# Mutating a minibinder against an HNH nuclease domain-containing protein

One lysine stood out on the target, an HNH nuclease domain-containing protein from Bacteroidota. The starting design, an 84-residue minibinder, engaged it through a salt bridge, backbone hydrogen bonds and packing against an aromatic ring.

Target sequence: MSKTRKPVAYKLKTILQKEINSLCPFCSDDNVDHFEIHHINENPSENNIENLLMLCPLCHSKITKGDLTYNDVLAAKRYLAIRNQNSNKIQSINKLIIGGDVSNSTIANSLSANTIIYKGKTKPKMEYADGSIGKIAESKNYISYLIKRYNEFKLNEVGKEKMNYKAIYSSIIKEFRASAYQIPLSQIEILSNYLKKRIDNTRLGRINQGKGIKNYSSFEDVY

Starting binder sequence: SIIARGREILSGADPNSKATLDAMKRIFLRIIEEGDEDEDDGPSMFNGIPDDEFDEILEMMLVAIETEDFELFKEMLDRLQEAL

Folding the sequences together gives this model.
């Protein structure tokens, strides 16, 4: 007998809602009164914060149907944890990367100075957050592929002398309020669909669709 | 250039004032408008910057605005200027 259980204390529900900032971590739906709680390892007796994720009913159904995989859910949980720590941690790490004041105990005792990478160098370097698209090679490569595909199609449309290779990166920041590779892995489907629509709406993209020619490979076809 | 002008505007600015944060936001908006607002306007001044580096700089600028980190934002402007 399969049990679906949500006997989660009200206090835990409040913590989970704060964790997601009252927005569905997959689609950003804000109708919090209808949000549901998913058991990440699918063990309904394990009601701890690490095994629970609050999300909208539609995305919860997508998990049940397999449209959002276990790895997608796990990446979202990791991203939320990192994001909630990273408001303070990003500030510390960025000051360290730029060569600001540095707490020596963590760095001096760190297992690798390479974690800080070129402490004291004038050129700061950002690491991709855990749970981000950029942290996972396959996801980063696929998004990079779609971006390159868009730029290829746009180049065909406007020509070499008018081509703007940076426009798509600016568009992504405007749409998602994050750079492409720092977007949570849990939102890769939304980002991919955005990029696919941009490709489809180019002149060549519309021509190809009229001819039954594919404009791009899907993630599943590549990986 | 919008980068040189942005660096000039922020030179000597009070790092803790709302006017400085507003200036950072305006400079950032000008930078992303240069890359996006008018796709038929011709090549970006940033076309010579590797795409991954450009994406990283924009993210750091966005983080600097969200955390009100004036020094990080200035460093990113300097990095853009050096890449031009």
């Amino acid at each position: 007998m399969s049990k679906t259980r949500k006997p989660v204390a009200y206090k835990l529900k409040t913590i989970l809602q704060k964790e997601i900032n009252s927005l569905c971590p997959f689609c950003s739906d804000d109708n919090v009164d209808h949000f549901e709680i998913h058991h990440i390892n699918e063990n309904p007796s394990e009601n701890n914060i690490e095994n629970l994720l609050m999300l909208c009913p539609l995305c919860h159904s997508k998990i049940t149907k397999g449209d959002l995989t276990y790895n997608d859910v796990l990446a979202a949980k990791r991203y939320l944890a990192i994001r909630n720590q990273n408001s303070n941690k990003i500030q510390s790490i960025n000051k360290l990367i730029i060569g600001g004041d540095v707490s020596n105990s963590t760095i001096a005792n760190s297992l690798s100075a390479n974690t800080i990478i070129y402490k004291g160098k004038t050129k700061p370097k950002m690491e991709y957050a855990d749970g981000s698209i950029g942290k996972i090679a396959e996801s980063k490569n696929y998004i990079s592929y779609l971006i390159k595909r868009y730029n290829e199609f746009k180049l065909n449309e406007v020509g070499k002398e008018k081509m703007n290779y940076k426009a798509i990166y600016s568009s992504i920041i405007k749409e998602f309020r994050a750079s492409a590779y720092q977007i949570p892995l849990s939102q890769i489907e939304i980002l991919s669909n955005y990029l696919k629509k941009r490709i489809d709406n180019t002149r060549l993209g519309r021509i190809n669709q009229g001819k039954g020619i594919k404009n791009y490979s899907s993630f599943e076809d590549v990986y | 250039s919008i980068i040189a002008r942005g660096r000039e505007i922020l030179s000597g600015a009070d790092p803790n004032s709302k006017a400085t944060l507003d200036a950072m936001k305006r400079i950032f908006l000008r930078i992303i408008e240069e890359g996006d607002e008018d796709e038929d306007d011709g090549p970006s001044m940033f076309n010579g910057i590797p795409d991954d580096e450009f994406d990283e700089i924009l993210e750091m600028m966005l983080v600097a605005i969200e955390t009100e980190d004036f020094e990080l934002f200035k460093e990113m402007l300097d990095r853009l200027q050096e890449a031009l």

Every structure and outcome here came from computer prediction, and nothing was measured at the bench.

That lysine was target K166, met by binder S44, N47, I49, D51 and F54. Nearby, binder F28 and L58 rested against target I173, while the binder's third and fourth helices covered target P124 and M126. Each step mutated the baseline, meaning the best design up to that point.

## Step 1: R79→E

Binder R79, in the fourth helix, lay against the similarly charged target K123 and hydrogen-bonded to the backbone of target P124. With glutamate in its place, predicted affinity fell, and the starting design remained the baseline.

E79 still touched K123 but formed no salt bridge. The P124 bond disappeared, as did one from binder D55 to target A180 in the shifted pose. Arginine's ability to donate a hydrogen bond probably outweighed the nearby like charge.

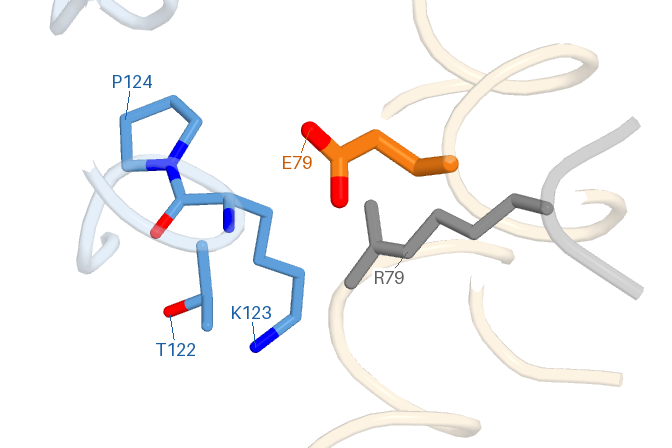
R79→E beside target T122, K123 and P124, with the old side chain in gray, the new one in orange and target residues in blue. The close-ups each come from a single predicted structure, whose polar contacts are dashed; a bond that most other predictions lack is treated as absent in the text.

## Step 2: P43→F, F54→E and E59→Q

Binder loop residue P43 touched target K162. In the third helix, F54 lay against target K166 and Y169, while E59 hydrogen-bonded to target S179 and contacted M126 and Q182. The combination was computed to be highly unfavorable and was discarded.

No reliable binding arrangement emerged. Putting a charge where an aromatic ring had packed was a plausible cause, though this step could not separate the mutations.

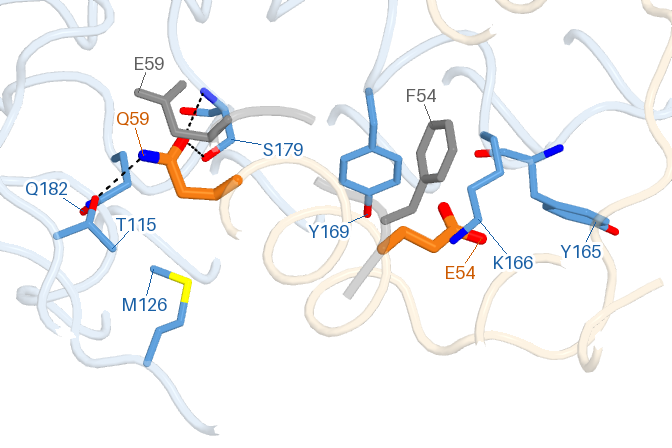
E59→Q and F54→E near target M126, K166, Y169, S179 and Q182.

## Step 3: G42→Q, F46→D and E75→N

In the binder's loop, G42 grazed target K162, M163 and N164, and F46 only brushed K166. E75, in the fourth helix, rested on target P124. Predicted binding was far weaker after these mutations, so the baseline stood.

The variant could not be placed on the target with confidence. Losing glycine's flexibility or phenylalanine's bulk may have disturbed the loop, and a contribution from position 75 could not be excluded.

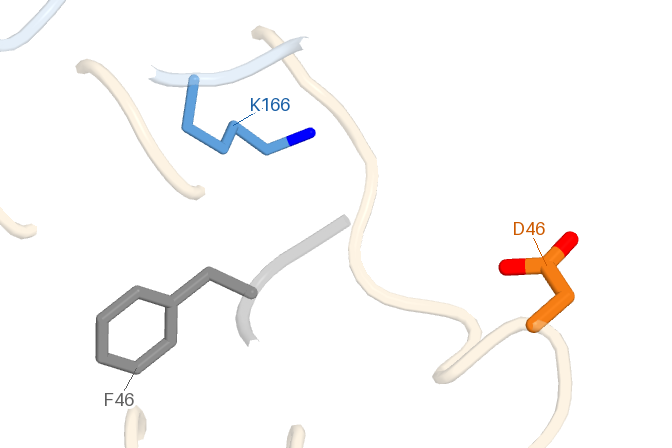
F46→D near target K166, with the variant overlaid on the earlier design's pose.

## Step 4: F46→G

Here the only change removed the side chain of binder F46, with its glancing contact to target K166. Predicted affinity dropped sharply, and phenylalanine was retained.

Again there was no dependable pose. So faint a contact could hardly explain the loss. The ring more likely supported the binder's own loop, positioning N47 and I49 toward the target, whereas glycine would have left it more mobile.

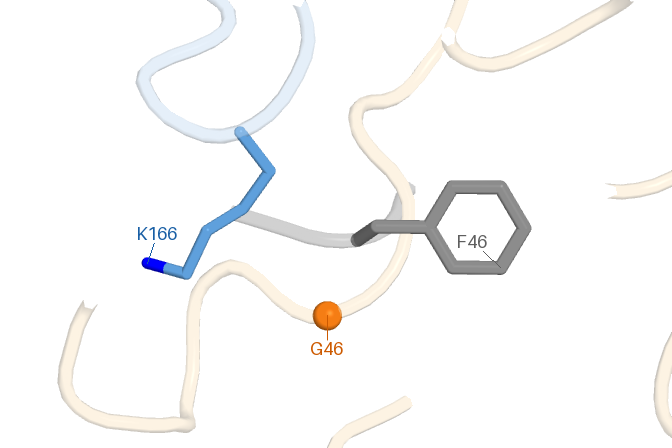
F46→G next to target K166.

## Step 5: E66→D, E68→N and D69→N

Binder E66, in the third helix, and E68 and D69, in the following loop, had no persistent contact with the target. Together, their mutations were expected to enhance affinity, and all three entered the baseline.

D66 touched target K89, while neither asparagine found a steady partner. The pose shifted, bringing binder E37 against target Y150 and A167 and breaking the bond from binder D55 to target A180. The shorter acid or the reduced negative charge might have helped, but no single mutation could be credited.

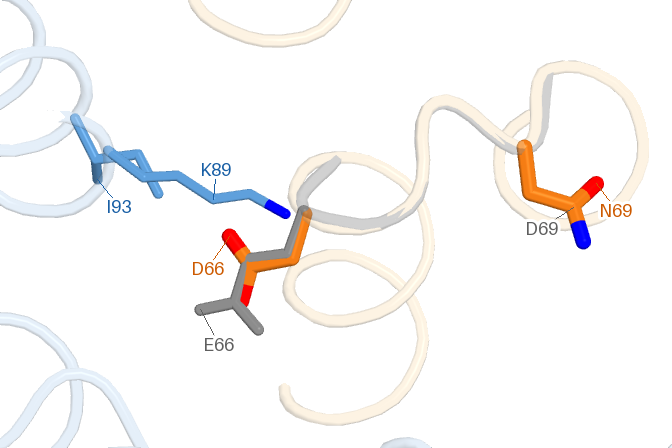
E66→D and D69→N near target K89 and I93, with the old binder overlaid on the new pose.

## Step 6: N47→L, E59→W and M60→R

Binder loop residue N47 hydrogen-bonded to the backbone of target M163 and Y165. In the third helix, E59 bonded to target S112 and S179, and M60 nestled against I116, P124 and M126. These mutations weakened predicted binding and were not kept.

L47 merely skimmed target K166, W59 lay against N114, A178 and Q182, and R60 moved to Y118. Binder E37 also lost its target contacts. The new packing apparently could not repay the lost hydrogen bonds and methionine's nonpolar fit.

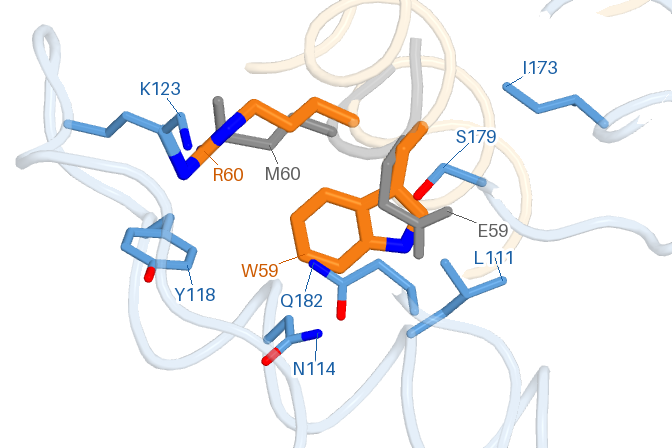
E59→W and M60→R among target N114, Y118, S179 and Q182.

## Step 7: I49→W, D51→Q and R79→Y

Binder I49 bonded to target K166 through its loop backbone. D51, in the third helix, formed a salt bridge with that lysine and a hydrogen bond with target Y169, while R79 bonded to the backbone of target P124. The set was expected to reduce affinity greatly, leaving the baseline unchanged.

W49 preserved the backbone bond, Q51 replaced the salt bridge with a hydrogen bond, and Y79 left P124 for target Y118. Binder N47 lost its bond to K166, and F54 came away from Y169. A looser grip around the lysine likely contributed.

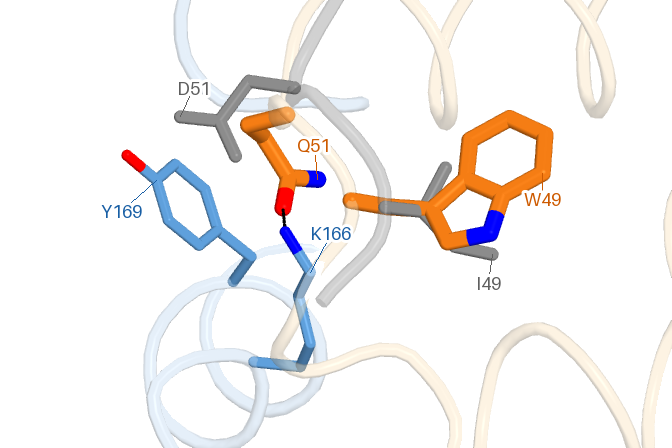
D51→Q and I49→W beside target K166 and Y169, with the old binder overlaid on the new pose.

## Step 8: F46→P, E56→D and E59→N

Binder F46 lightly touched target K166. Along the third helix, E56 and E59 reached the backbone of target M126 and S179, respectively. Predicted affinity fell steeply, and the variant was set aside.

Its placement was too uncertain to reveal contacts. Removing the F46 ring had already been costly alone, and the shorter side chains at 56 and 59 may also have fallen short of their partners.

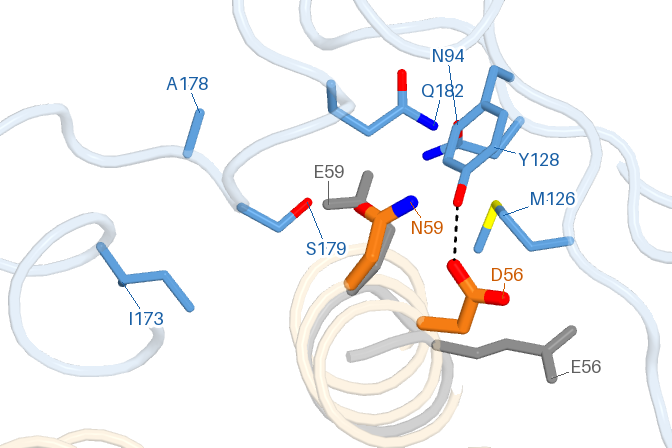
E59→N and E56→D near target M126, Y128, S179 and Q182.

## Step 9: E39→H

Binder loop residue E39 had no steady partner on the target. Histidine was computed to be probably unfavorable, so glutamate stayed.

H39 found no partner either, and binder P43 lost contact with target K162. The contacts offered little explanation for this uncertain result.

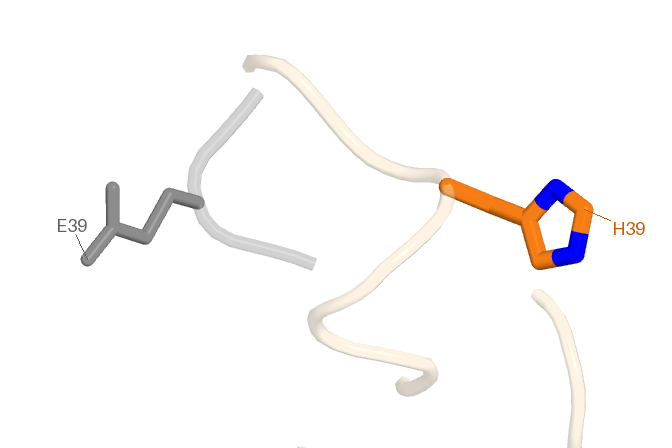
E39→H, with the old binder overlaid on the new pose and no target residue close enough to draw.

## Step 10: G35→V

Binder G35, in the loop after the second helix, sat just within reach of target N164, A167 and S170. Predicted binding was weaker with valine, and the baseline held.

V35 pressed against target K166 and S170. Binder D36 and E39 gained contacts, but E37 lost its hold on target Y150 and A167. A branched side chain may have strained a turn that suited glycine, despite the added packing.

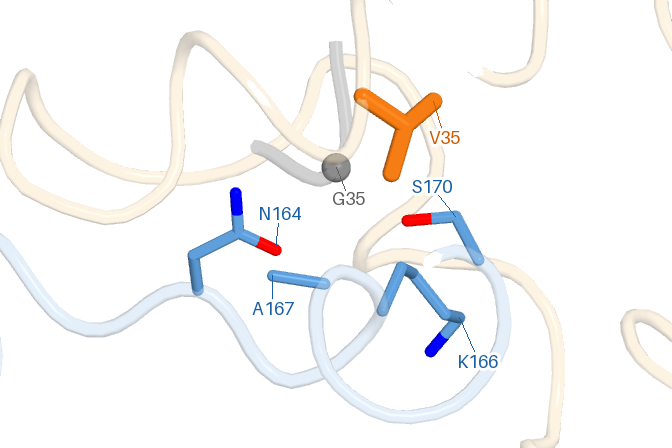
G35→V beside target N164, K166, A167 and S170.

## Step 11: I32→L

Binder I32, in the second helix, leaned on target K174. Predicted affinity rose with leucine, which joined the baseline.

In the adjusted pose, L32 touched target S170 as well as K174. Leucine has the same size as isoleucine but branches farther from the backbone, so the gain plausibly reflected a better fit against this target helix.

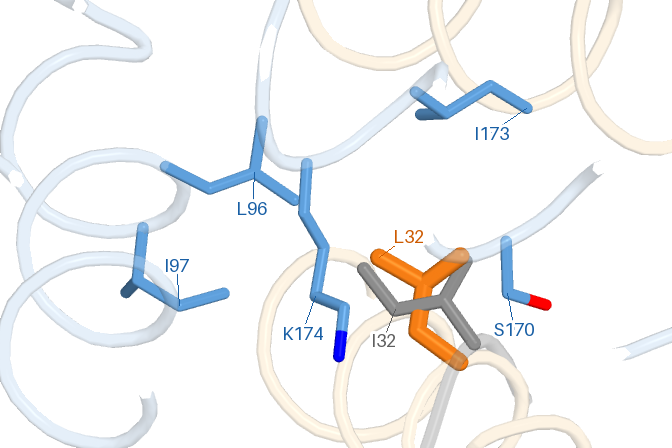
I32→L near target S170, I173 and K174.

## Step 12: L62→Q

Binder L62, in the third helix, lay along target R177. Glutamine left predicted affinity about the same and was not carried forward.

Q62 kept the R177 contact, suggesting that either side chain could lie along the arginine. Elsewhere, gains and losses may have balanced: binder E59 gained a salt bridge to target R78, for example, while binder M60 left target I116.

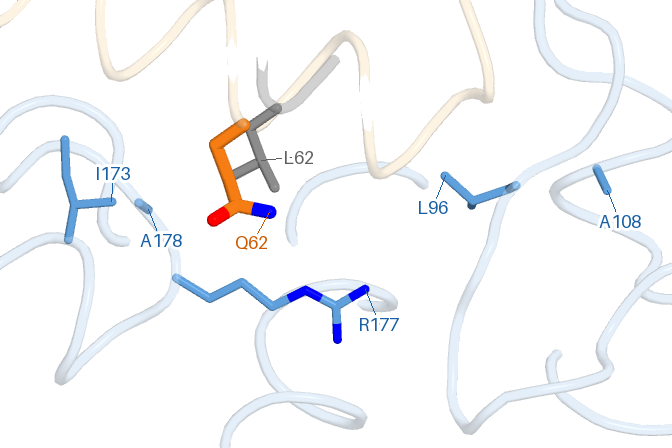
L62→Q near target I173, R177 and A178.

## Step 13: F54→Q

This mutation replaced the binder ring that rested against target K166 and Y169 with a polar amide. Predicted binding became much weaker, and F54 stayed.

No trustworthy pose remained, as with the variant carrying glutamate here in step 2. Since glutamine is neutral, the loss did not require an added charge. The likelier need was a broad nonpolar surface against the tyrosine ring and the lysine's carbon chain.

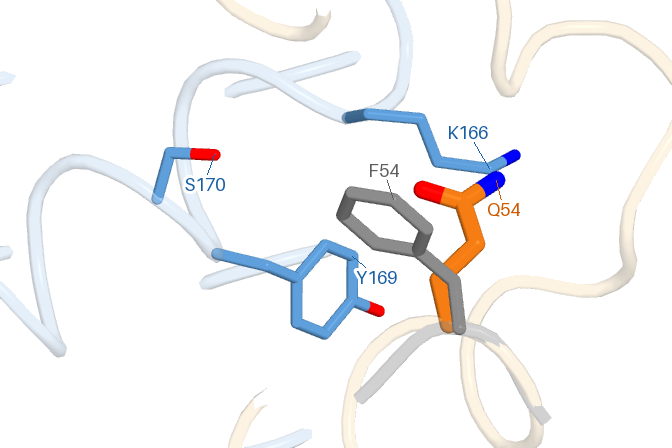
F54→Q beside target K166, Y169 and S170, with the variant overlaid on the earlier design's pose.

## Step 14: S44→T

Binder S44 contacted target N164 from the loop. Threonine, larger by a methyl group, was expected to reduce affinity and was dropped.

T44 touched both N164 and K166, but the pose shifted. Binder M60 and V63 left target I116, and binder L72 left target P124. The local gain seemed to come at the expense of distant nonpolar packing.

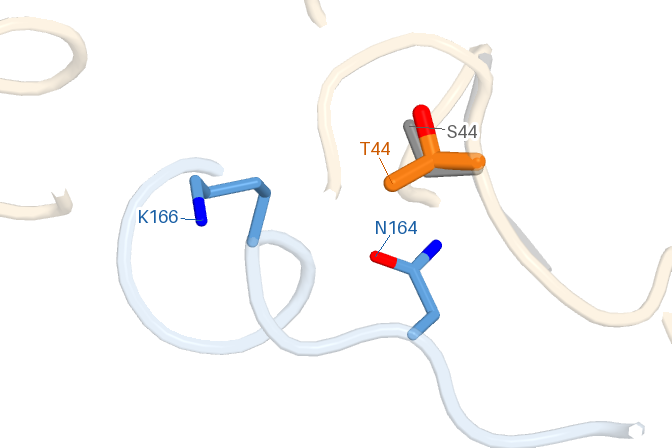
S44→T next to target N164 and K166.

## Step 15: D36→I

Binder loop residue D36 formed a salt bridge with target K174. Replacing it with isoleucine was computed to be favorable, and this variant became the baseline.

I36 settled against target S170. Binder E39 took over from E37 at target Y150 and A167, hydrogen-bonding to the tyrosine and adding a salt bridge to target R198. This rearrangement was probably worth more than the original ion pair, whose attraction would have competed with water.

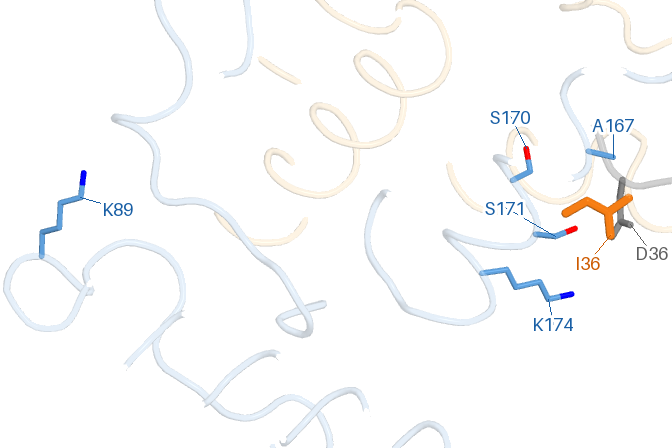
D36→I near target A167, S170, S171 and K174.

## Step 16: I36→D, D41→G and D66→E

In the binder's loop, I36 touched target S170 and D41 grazed target K162. D66, in the third helix, no longer had a steady contact. Predicted affinity fell with these mutations, and none was adopted.

D36 regained target K174, G41 had no lasting partner, and E66 brushed target K89 and R177. Binder E37 displaced E39 again, removing the bridge to target R198. This mirrored step 15 and pointed to position 36, although the other mutations may have contributed.

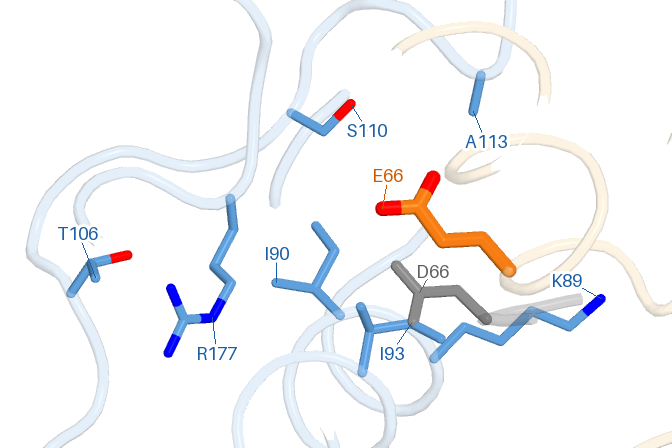
D66→E near target K89, I90, I93 and R177.

## Step 17: L32→V

Binder L32 now rested on target S170 and I173. The smaller valine was computed to be roughly neutral, so leucine remained.

V32 contacted target S170 and K174, binder I36 also reached K174, and binder D40 left target V158. Neighboring packing may have compensated for the smaller size. Because valine branches like isoleucine, branching alone was unlikely to explain step 11.

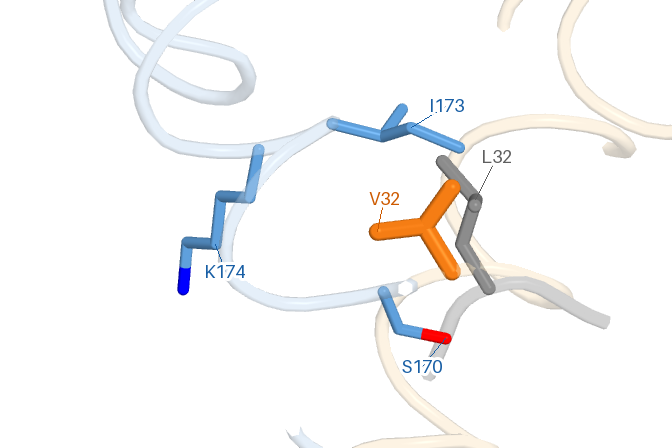
L32→V beside target S170, I173 and K174.

## The design carrying I32→L, D36→I, E66→D, E68→N and D69→N

The best design was the baseline established in step 15. Its predicted binding was far stronger than the starting design's, and its interface was modelled with confidence.

Final binder sequence: SIIARGREILSGADPNSKATLDAMKRIFLRILEEGIEDEDDGPSMFNGIPDDEFDEILEMMLVAIDTNNFELFKEMLDRLQEAL

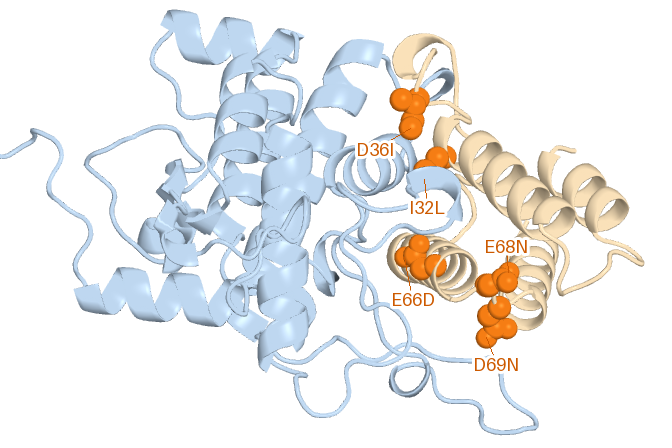
The whole final complex, with the target in pale blue, the binder in pale orange and side chains that differ from the start as orange spheres.

## What the predictions favored

The predictions favored a binder that surrounded target K166 and Y169 with an aromatic ring at 54, an acid at 51 and loop hydrogen bonds from N47 and I49. Among these, only F54 was tested alone. F46 also mattered greatly, probably by supporting the loop.

Against target S170 and I173, nonpolar side chains were preferred: leucine or valine at binder 32 and isoleucine at 36, alongside the untested F28 and L58. That arrangement let binder E39 reach target Y150 and R198. Elsewhere, the best design kept long hydrogen-bonding side chains at 56, 59 and 79 for the target backbone, and methionine at 60 for target I116, P124 and M126. Binder D66, N68 and N69 were favored as a group, while position 62 accepted leucine or glutamine.

The predictions argued against removing the ring at binder 46 or 54, adding branched bulk at 35 or 44, and reversing the charge at 79. They also cautioned against keeping an acid at 36 merely for its salt bridge to target K174.